Researcher: Here are the two sequences, each numbered sequentially along its own chain, antibody included.
Target, an anti-sigma factor antagonist from Clostridia: MSGELNIKEENLGDSIEVYLDGEVDIYTSQRLKDKLYGIIEKNQLDLRINCRDLSYIDSTGLGIFVGALKKAKQNGKSIYISELKENIKKLFMITGLDKLFIIEE
Starting binder, a nanobody: QVQLVESGGGLVQPGGSLRLSCVDSRSNSSNLINNWYRQAPGKERELVAALFGLDFTLYADSVKGRFTISRDNAKNTVYLQMRDLKPEDTAVYYCNLLDPGTLRFGPWGQGTQVTVSS

The two are predicted to dock like this:
Amino acid sequence: MSGELNIKEENLGDSIEVYLDGEVDIYTSQRLKDKLYGIIEKNQLDLRINCRDLSYIDSTGLGIFVGALKKAKQNGKSIYISELKENIKKLFMITGLDKLFIIEE
Amino acid sequence: QVQLVESGGGLVQPGGSLRLSCVDSRSNSSNLINNWYRQAPGKERELVAALFGLDFTLYADSVKGRFTISRDNAKNTVYLQMRDLKPEDTAVYYCNLLDPGTLRFGPWGQGTQVTVSS
């Protein structure tokens, strides 16, 4: 359903894993931004974003991912993205984002 | 129906500047990805710049530091500011919108020719 996003966070010791469940759009993007940027500002760990249950992401959401990556790289860290659904994986490939992020199965 | 009208191209000397404009007659584009592409003779169309949301940008390595993509939402216009132009920038430049939900581009416009020649 549009406008719903649940975000869970898990500290794995050497990284932080975030699980996205739902959709990133105009109604949920600020919550995503606050969560991701907050984790990066409080940690000097790699960020892992598990997208198994991410069903939709729009231009603003992709921009938040890019902004998060830029912040992480300021501390020499990267962002790993895992379990993208096929349509969203294609979106990353078409936009060239697959070359900026570390995409995992 | 999306109508994209590119303008601002022309003939310019190396080192010169041009600002390209792309007007979208529809008003709803914040969920779409704004792109500039170019196609030189005998080459494939290539991505030059992308704008995600309101302010996140990516650029092809060949244009980083010289080109800037931006958007004026009040005018539904996307710009490509080109500085320090080089002969290899000669191409027809196209703007387009990518729908992240459908993975479809809107209809391509006619493009605008940029020619960099001494």
Where does the binder sit?

Modeller: On a patch running from target loop residues Tyr56 to Asp58, through Ser59, Leu62 and Gly63, to the helical stretch Asn87 to Leu100. Binder CDR1 residues Asn31, Leu32 and Ile33 lie along Asp58 and Ser59, with backbone hydrogen bonds to Ser59. In CDR2, Gly53 also bonds to Ser59, Phe52 packs against Leu62, Thr95 and Leu97, Phe56 against Gly63 and Gly67, and Leu58 against Leu97 and Leu100. In CDR3, Pro100 meets Asp58 and Leu91, Leu103 covers Asn87, Lys90, Leu91 and Ile94, and Phe105 touches Ile94. Structures and outcomes alike are computed: any change in binding here is a prediction, not a measurement.

Researcher: The first round edits CDR1: p.Asn31Ser + p.Ile33Val. What happens?

Modeller: The pair is predicted to strengthen binding, and it becomes the current lead. Ser31 keeps Asn31's packing on target Asp58 and its backbone bond with Ser59; Val33 still packs on Ser59. Elsewhere, binder Ser30 gains a backbone bond to Thr60 and Leu98 reaches Ile94. Perhaps the smaller side chains let the loop settle closer, but the two edits aren't separated.

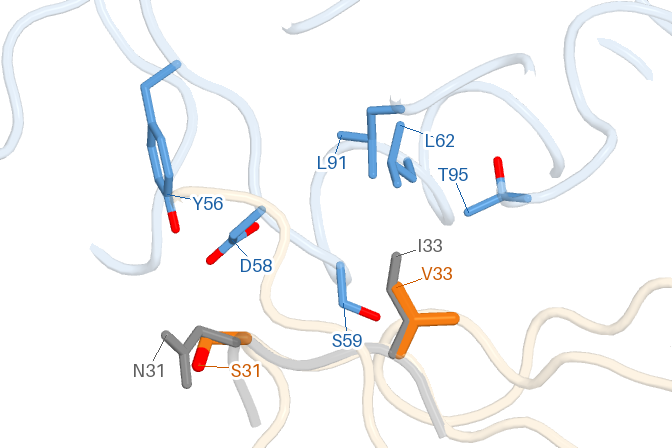
p.Asn31Ser + p.Ile33Val near target Asp58 and Ser59, with the old side chains gray, the new ones orange and the target's residues blue. Dashes in these pictures mark polar contacts in a single prediction; the text counts only contacts that most of the models share.

Researcher: Next, p.Ser31Lys + p.Val33Gln + p.Leu103Trp, spanning CDR1 and CDR3?

Modeller: Strongly disfavored by the calculation, so the current lead stays. Ser31 and Val33 had lain against target Asp58 and Ser59, and Leu103 against Asn87, Lys90, Leu91 and Ile94. With all three replaced, the model offers no placement it trusts. Bulk and polarity arrive together, so the fault can't be assigned to one edit.

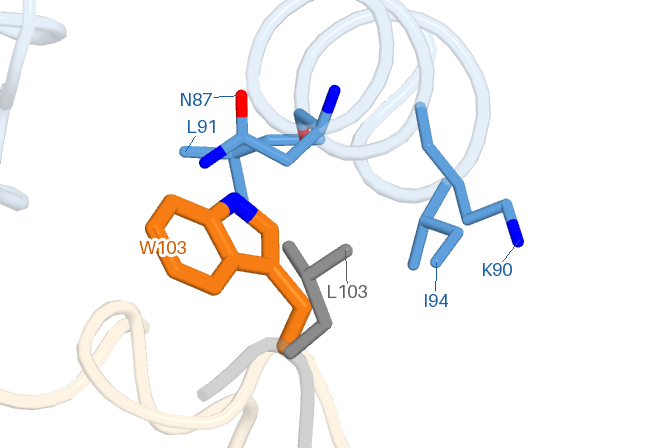
p.Leu103Trp beside target Asn87, Lys90, Leu91 and Ile94.

Researcher: And position 103 alone, with p.Leu103Glu?

Modeller: Predicted affinity falls sharply; the lead is unchanged. Leu103 had covered target Asn87, Lys90, Leu91 and Ile94, and the glutamate version has no reliable pose. A likely reason is that a negative charge suits greasy Leu91 and Ile94 poorly, whatever attraction Lys90 might offer.

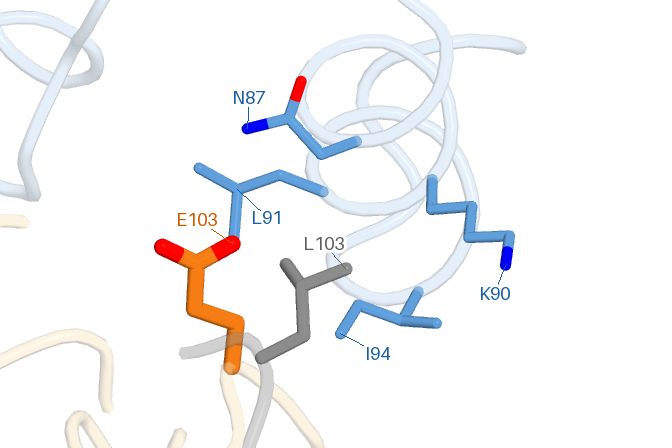
p.Leu103Glu beside target Asn87, Lys90, Leu91 and Ile94.

Researcher: Moving to CDR2: p.Phe52Tyr + p.Gly53Ser?

Modeller: This pair is predicted to weaken binding by a wide margin, and the lead holds. Phe52 had packed against target Leu62, Gly63, Thr95 and Leu97, while Gly53 made backbone bonds with Ser59. The modelled complex is no longer dependable. Tyrosine brings a polar hydroxyl to a largely greasy patch and serine adds bulk beside Ser59; either could be responsible.

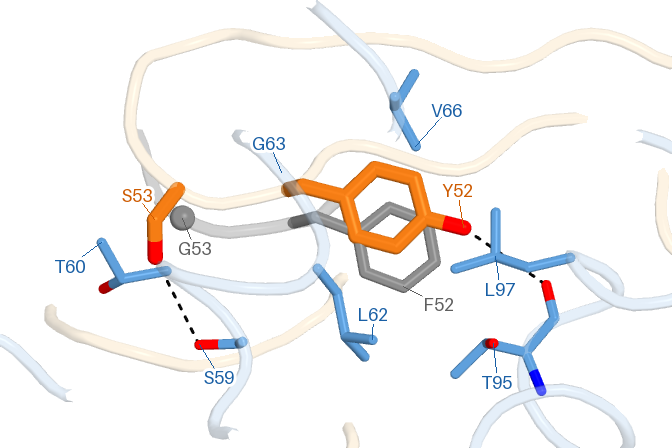
p.Phe52Tyr + p.Gly53Ser near target Ser59, Leu62 and Leu97.

Researcher: What about p.Leu58Phe, also in CDR2?

Modeller: Disfavored by the calculation, plainly though not drastically; the lead stays. Both leucine and phenylalanine pack on target Leu100, so the listed contacts don't explain the drop. The larger ring may simply fit less comfortably.

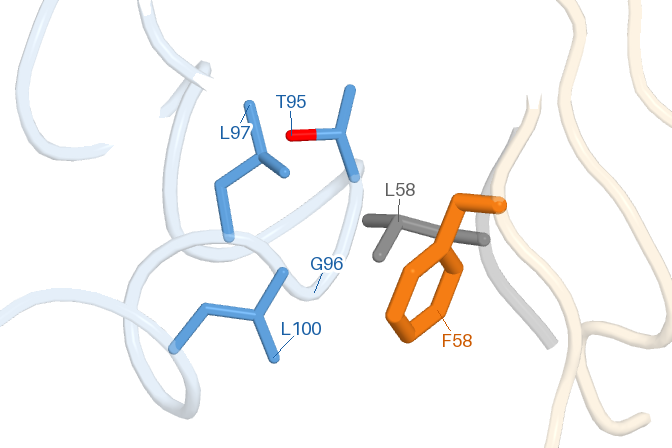
p.Leu58Phe near target Leu97 and Leu100.

Researcher: Then p.Ser31Asp + p.Phe52Pro + p.Phe56Trp?

Modeller: Predicted affinity drops steeply, and the lead is kept. The three original residues had met target Asp58 and Ser59, the Leu62 to Leu97 patch, and Gly63 with Gly67, respectively. None of those contacts can be relied on now. Aspartate would put like charge near Asp58, and proline is much smaller than phenylalanine, but the trio can't be untangled.

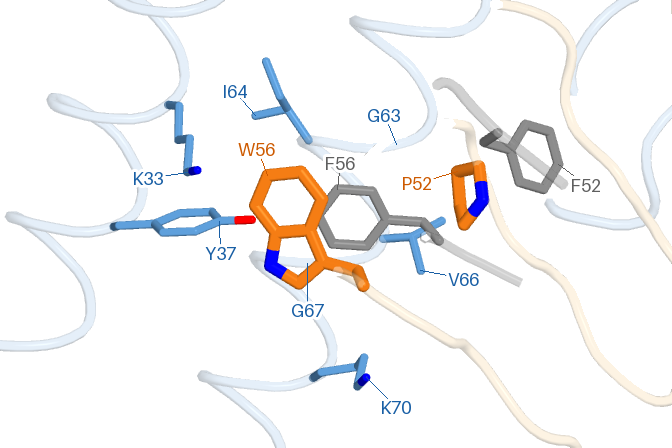
p.Phe52Pro + p.Phe56Trp near target Gly63, Val66 and Gly67.

Researcher: In CDR3, p.Leu98Met swaps one greasy side chain for another. Does it matter?

Modeller: It is predicted to weaken binding greatly, so the lead remains. Yet Met98 still packs on target Ile94 and even adds Leu91. The contacts leave this result unexplained.

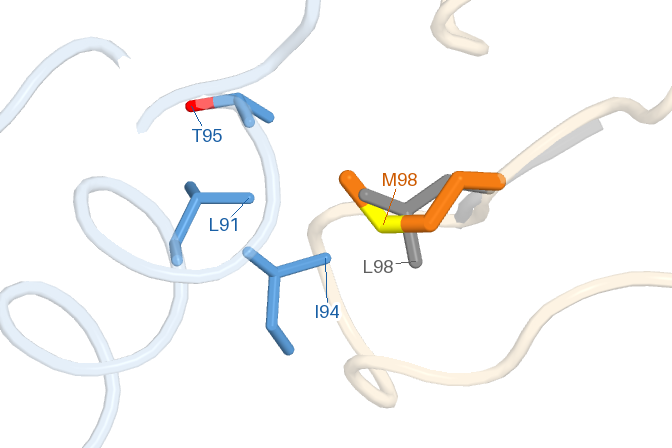
p.Leu98Met near target Leu91 and Ile94.

Researcher: And p.Ser30Asp in CDR1?

Modeller: Predicted affinity falls, and the lead stands. Ser30 had two backbone hydrogen bonds with target Thr60; Asp30 retains only one. That loss probably contributes.

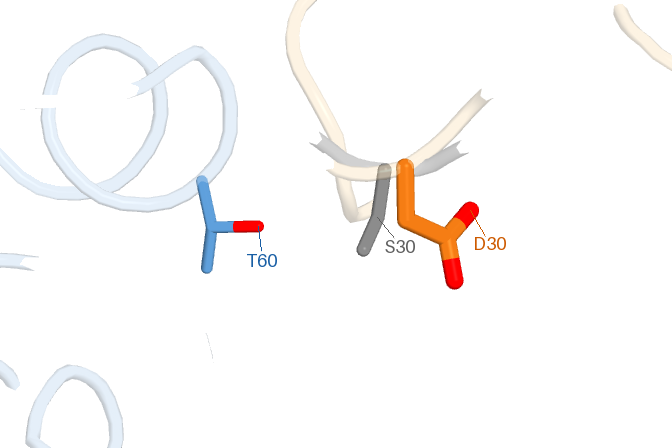
p.Ser30Asp beside target Thr60.

Researcher: Back to CDR2, with p.Phe56Ile alone?

Modeller: Favored by the calculation; the edit is carried forward in a new current lead. Phe56 had packed on target Gly63 and Gly67, whereas Ile56 packs on Gly63 and Val66. A compact, greasy side chain plausibly suits Val66 better than the broad ring did.

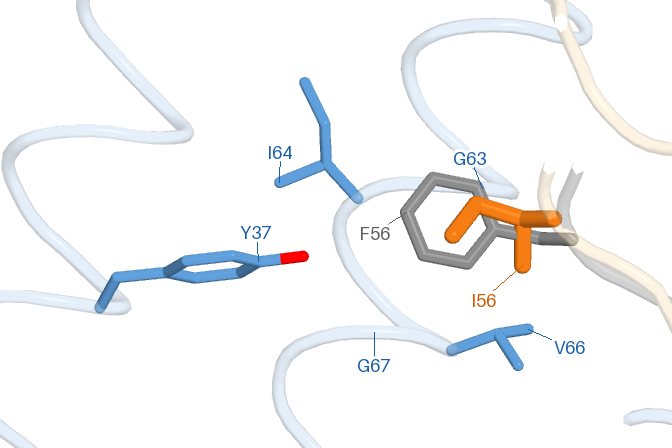
p.Phe56Ile near target Gly63, Val66 and Gly67.

Researcher: Now a charge in CDR3: p.Gly101Arg?

Modeller: The prediction barely moves, so the lead isn't replaced. Gly101 made only marginal contact with target Tyr56; Arg101 packs on it properly. Meanwhile binder Leu103 loses its contact with Ile94. The gain and the loss may offset each other.

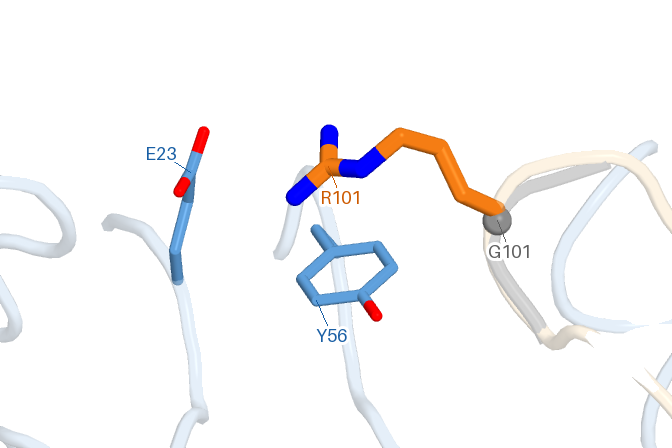
p.Gly101Arg near target Glu23 and Tyr56.

Researcher: What does p.Phe105His do, at the other end of CDR3?

Modeller: Essentially nothing, by the calculation, and the lead is retained. Phe105 packed on target Ile94, while His105 only grazes it. This contact is perhaps too small a part of the interface for its thinning to show.

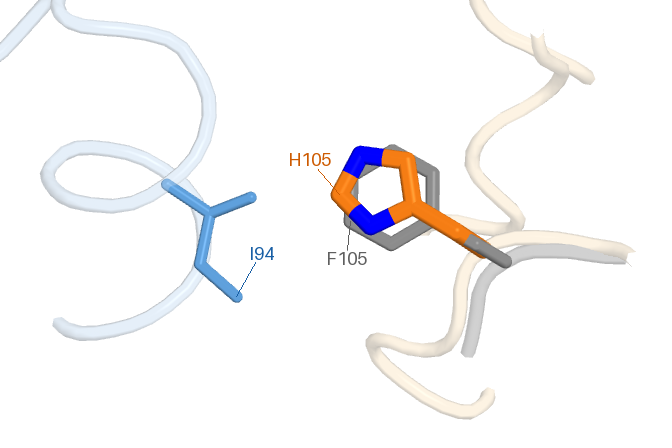
p.Phe105His near target Ile94.

Researcher: Next come p.Leu51Thr + p.Phe52Leu + p.Gly101Ala.

Modeller: Heavily disfavored, leaving the lead in place. Leu51 had touched target Ser59 only lightly and Gly101 likewise Tyr56, whereas Phe52 packed across Leu62, Gly63, Val66, Thr95 and Leu97. The triple variant has no trustworthy pose. Leucine at 52 is still greasy, so its part in the failure is unclear, and nothing here isolates a culprit.

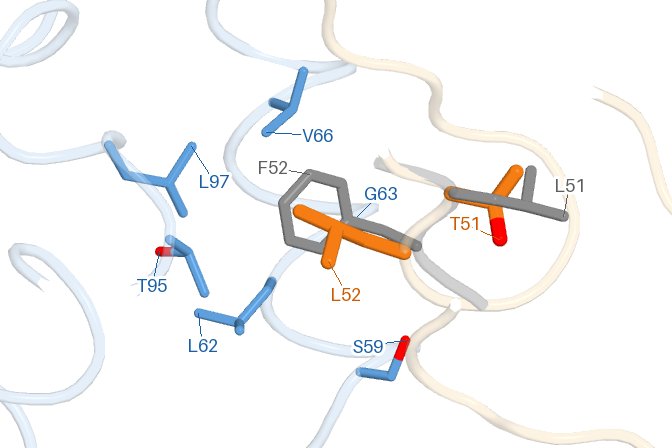
p.Leu51Thr + p.Phe52Leu, laid onto the earlier design's pose, near target Ser59, Leu62 and Leu97.

Researcher: And p.Leu32Gln + p.Gly101Tyr, joining CDR1 and CDR3?

Modeller: Predicted to weaken binding severely; the lead stays. Gln32 keeps the backbone bond to target Ser59 that Leu32 made, and Tyr101 packs on Tyr56 where glycine hardly reached. But binder Ser30 loses one backbone bond with Thr60. That may contribute, though it seems too little to explain so large a fall.

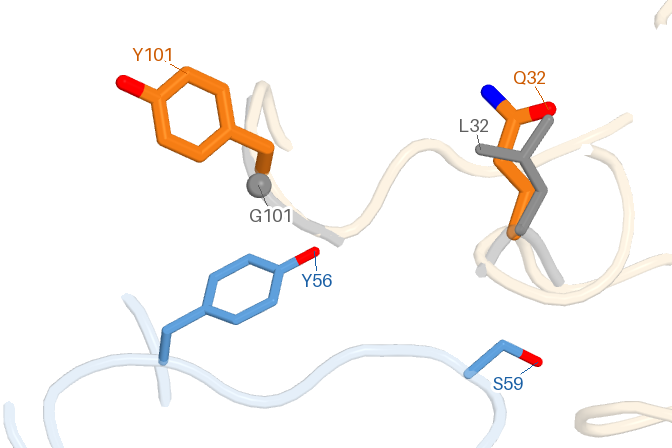
p.Leu32Gln + p.Gly101Tyr near target Ser59 and Tyr56.

Researcher: The same two positions return with 52: p.Leu32His + p.Phe52Leu + p.Gly101Arg?

Modeller: Predicted affinity rises, and all three edits enter the current lead. His32 preserves the backbone bond to target Ser59. Leu52 keeps Leu62, Gly63 and Leu97 but gives up Val66 and Thr95. Arg101 packs on Tyr56 and now forms a salt bridge with Glu23, a sensible pairing of opposite charges that may help. Around them, Val33 gains Thr95 and Leu58 trades Leu100 for Leu97, while Ser31 loses its packing on Asp58 and Leu103 its contact with Ile94. The credit belongs to the set.

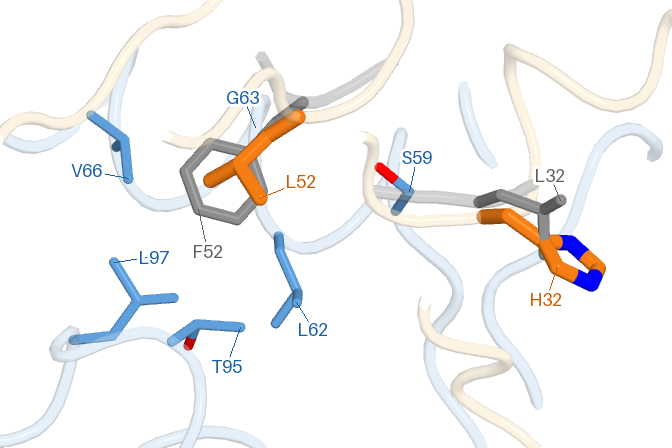
p.Leu32His + p.Phe52Leu near target Ser59, Leu62 and Leu97.

Researcher: Can CDR1 take more grease, with p.Asn28Ile + p.Ser30Leu + p.Asn34Val?

Modeller: The calculation sees no real difference, so the lead is kept. Positions 28 and 34 have no lasting target contact before or after. Leu30 gives up both backbone bonds with target Thr60 for faint contact with Ile26, Ser59 and Thr60, while Ser31 regains its packing on Asp58. Gains and losses may roughly cancel.

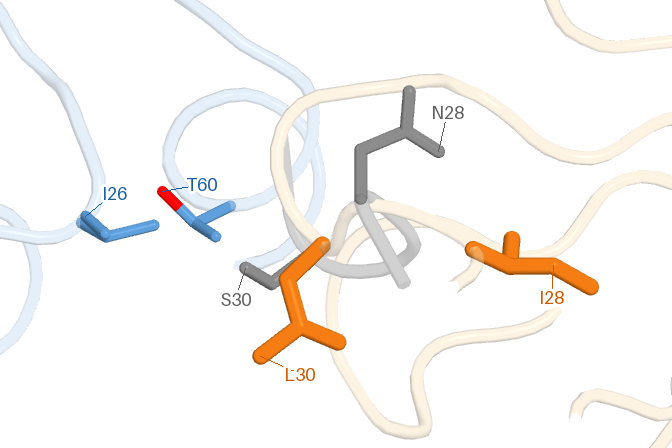
p.Asn28Ile + p.Ser30Leu near target Ile26 and Thr60.

Researcher: Then p.Ser30Asn + p.Leu52Lys + p.Leu98Lys?

Modeller: Strongly disfavored, with the lead untouched. Leu52 had packed on target Leu62, Gly63 and Leu97, Leu98 on Leu91 and Ile94, and Ser30 had bonded to Thr60. No credible pose survives. Two positive charges set against greasy surface are the likely trouble, though the edits weren't tested singly.

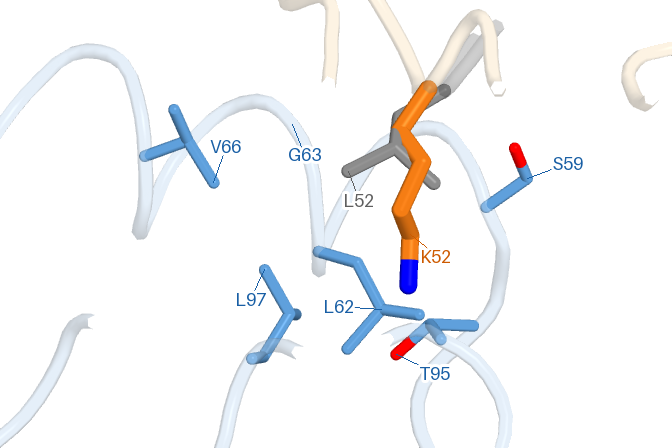
p.Leu52Lys, laid onto the earlier design's pose, near target Leu62, Gly63 and Leu97.

Researcher: And p.Leu103Tyr + p.Phe105Gly in CDR3?

Modeller: Predicted affinity falls a long way, and the lead remains. Tyr103 keeps the packing on target Asn87, Lys90 and Leu91 and adds a hydrogen bond to Asn87. Gly105, with no side chain, loses Phe105's contact with Ile94. That loss may matter, but the pair leaves the cause open.

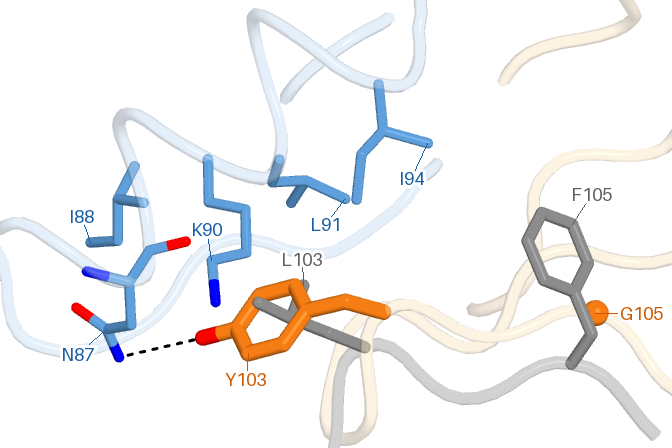
p.Leu103Tyr + p.Phe105Gly near target Asn87, Leu91 and Ile94.

Researcher: Which design stands at the end?

Modeller: The lead carrying p.Asn31Ser + p.Leu32His + p.Ile33Val + p.Phe52Leu + p.Phe56Ile + p.Gly101Arg. It is the overall best, with predicted binding far stronger than the start's.
Final binder: QVQLVESGGGLVQPGGSLRLSCVDSRSNSSSHVNNWYRQAPGKERELVAALLGLDITLYADSVKGRFTISRDNAKNTVYLQMRDLKPEDTAVYYCNLLDPRTLRFGPWGQGTQVTVSS

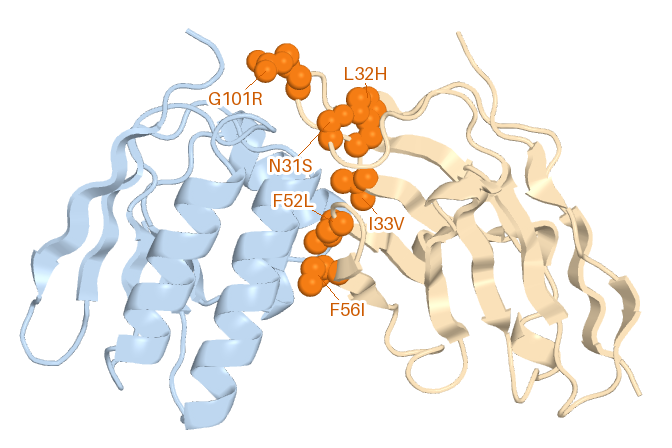
The whole final complex, target pale blue and binder pale orange, with the side chains that differ from the start as orange spheres.

Researcher: So what does this target want from a binder?

Modeller: The predictions favor a CDR1 that lies along target Ser59 and Thr60 through its backbone. Serine suits position 30, where aspartate alone does harm; small serine and valine serve at 31 and 33. Position 32 contacts the target through its backbone, and histidine is accepted there within a successful set.

In CDR2, they favor greasy side chains against Leu62, Gly63, Val66 and Leu97: leucine or phenylalanine at 52, isoleucine rather than phenylalanine at 56, leucine rather than phenylalanine at 58. Gly53 is best left alone, since its only replacement came in a failed pair.

In CDR3, leucine is the safe choice at 98 and 103, facing Leu91 and its neighbors. Methionine at 98 and glutamate at 103 each fail alone. Pro100, never edited, keeps its contacts with Asp58 and Leu91. Arginine at 101 can reach Tyr56 and Glu23, but is neutral by itself. Position 105 tolerates phenylalanine or histidine; glycine there is doubtful.

Above all, avoid putting charge against the greasy patch, and don't assume that a similar side chain, or an added contact, means better predicted binding.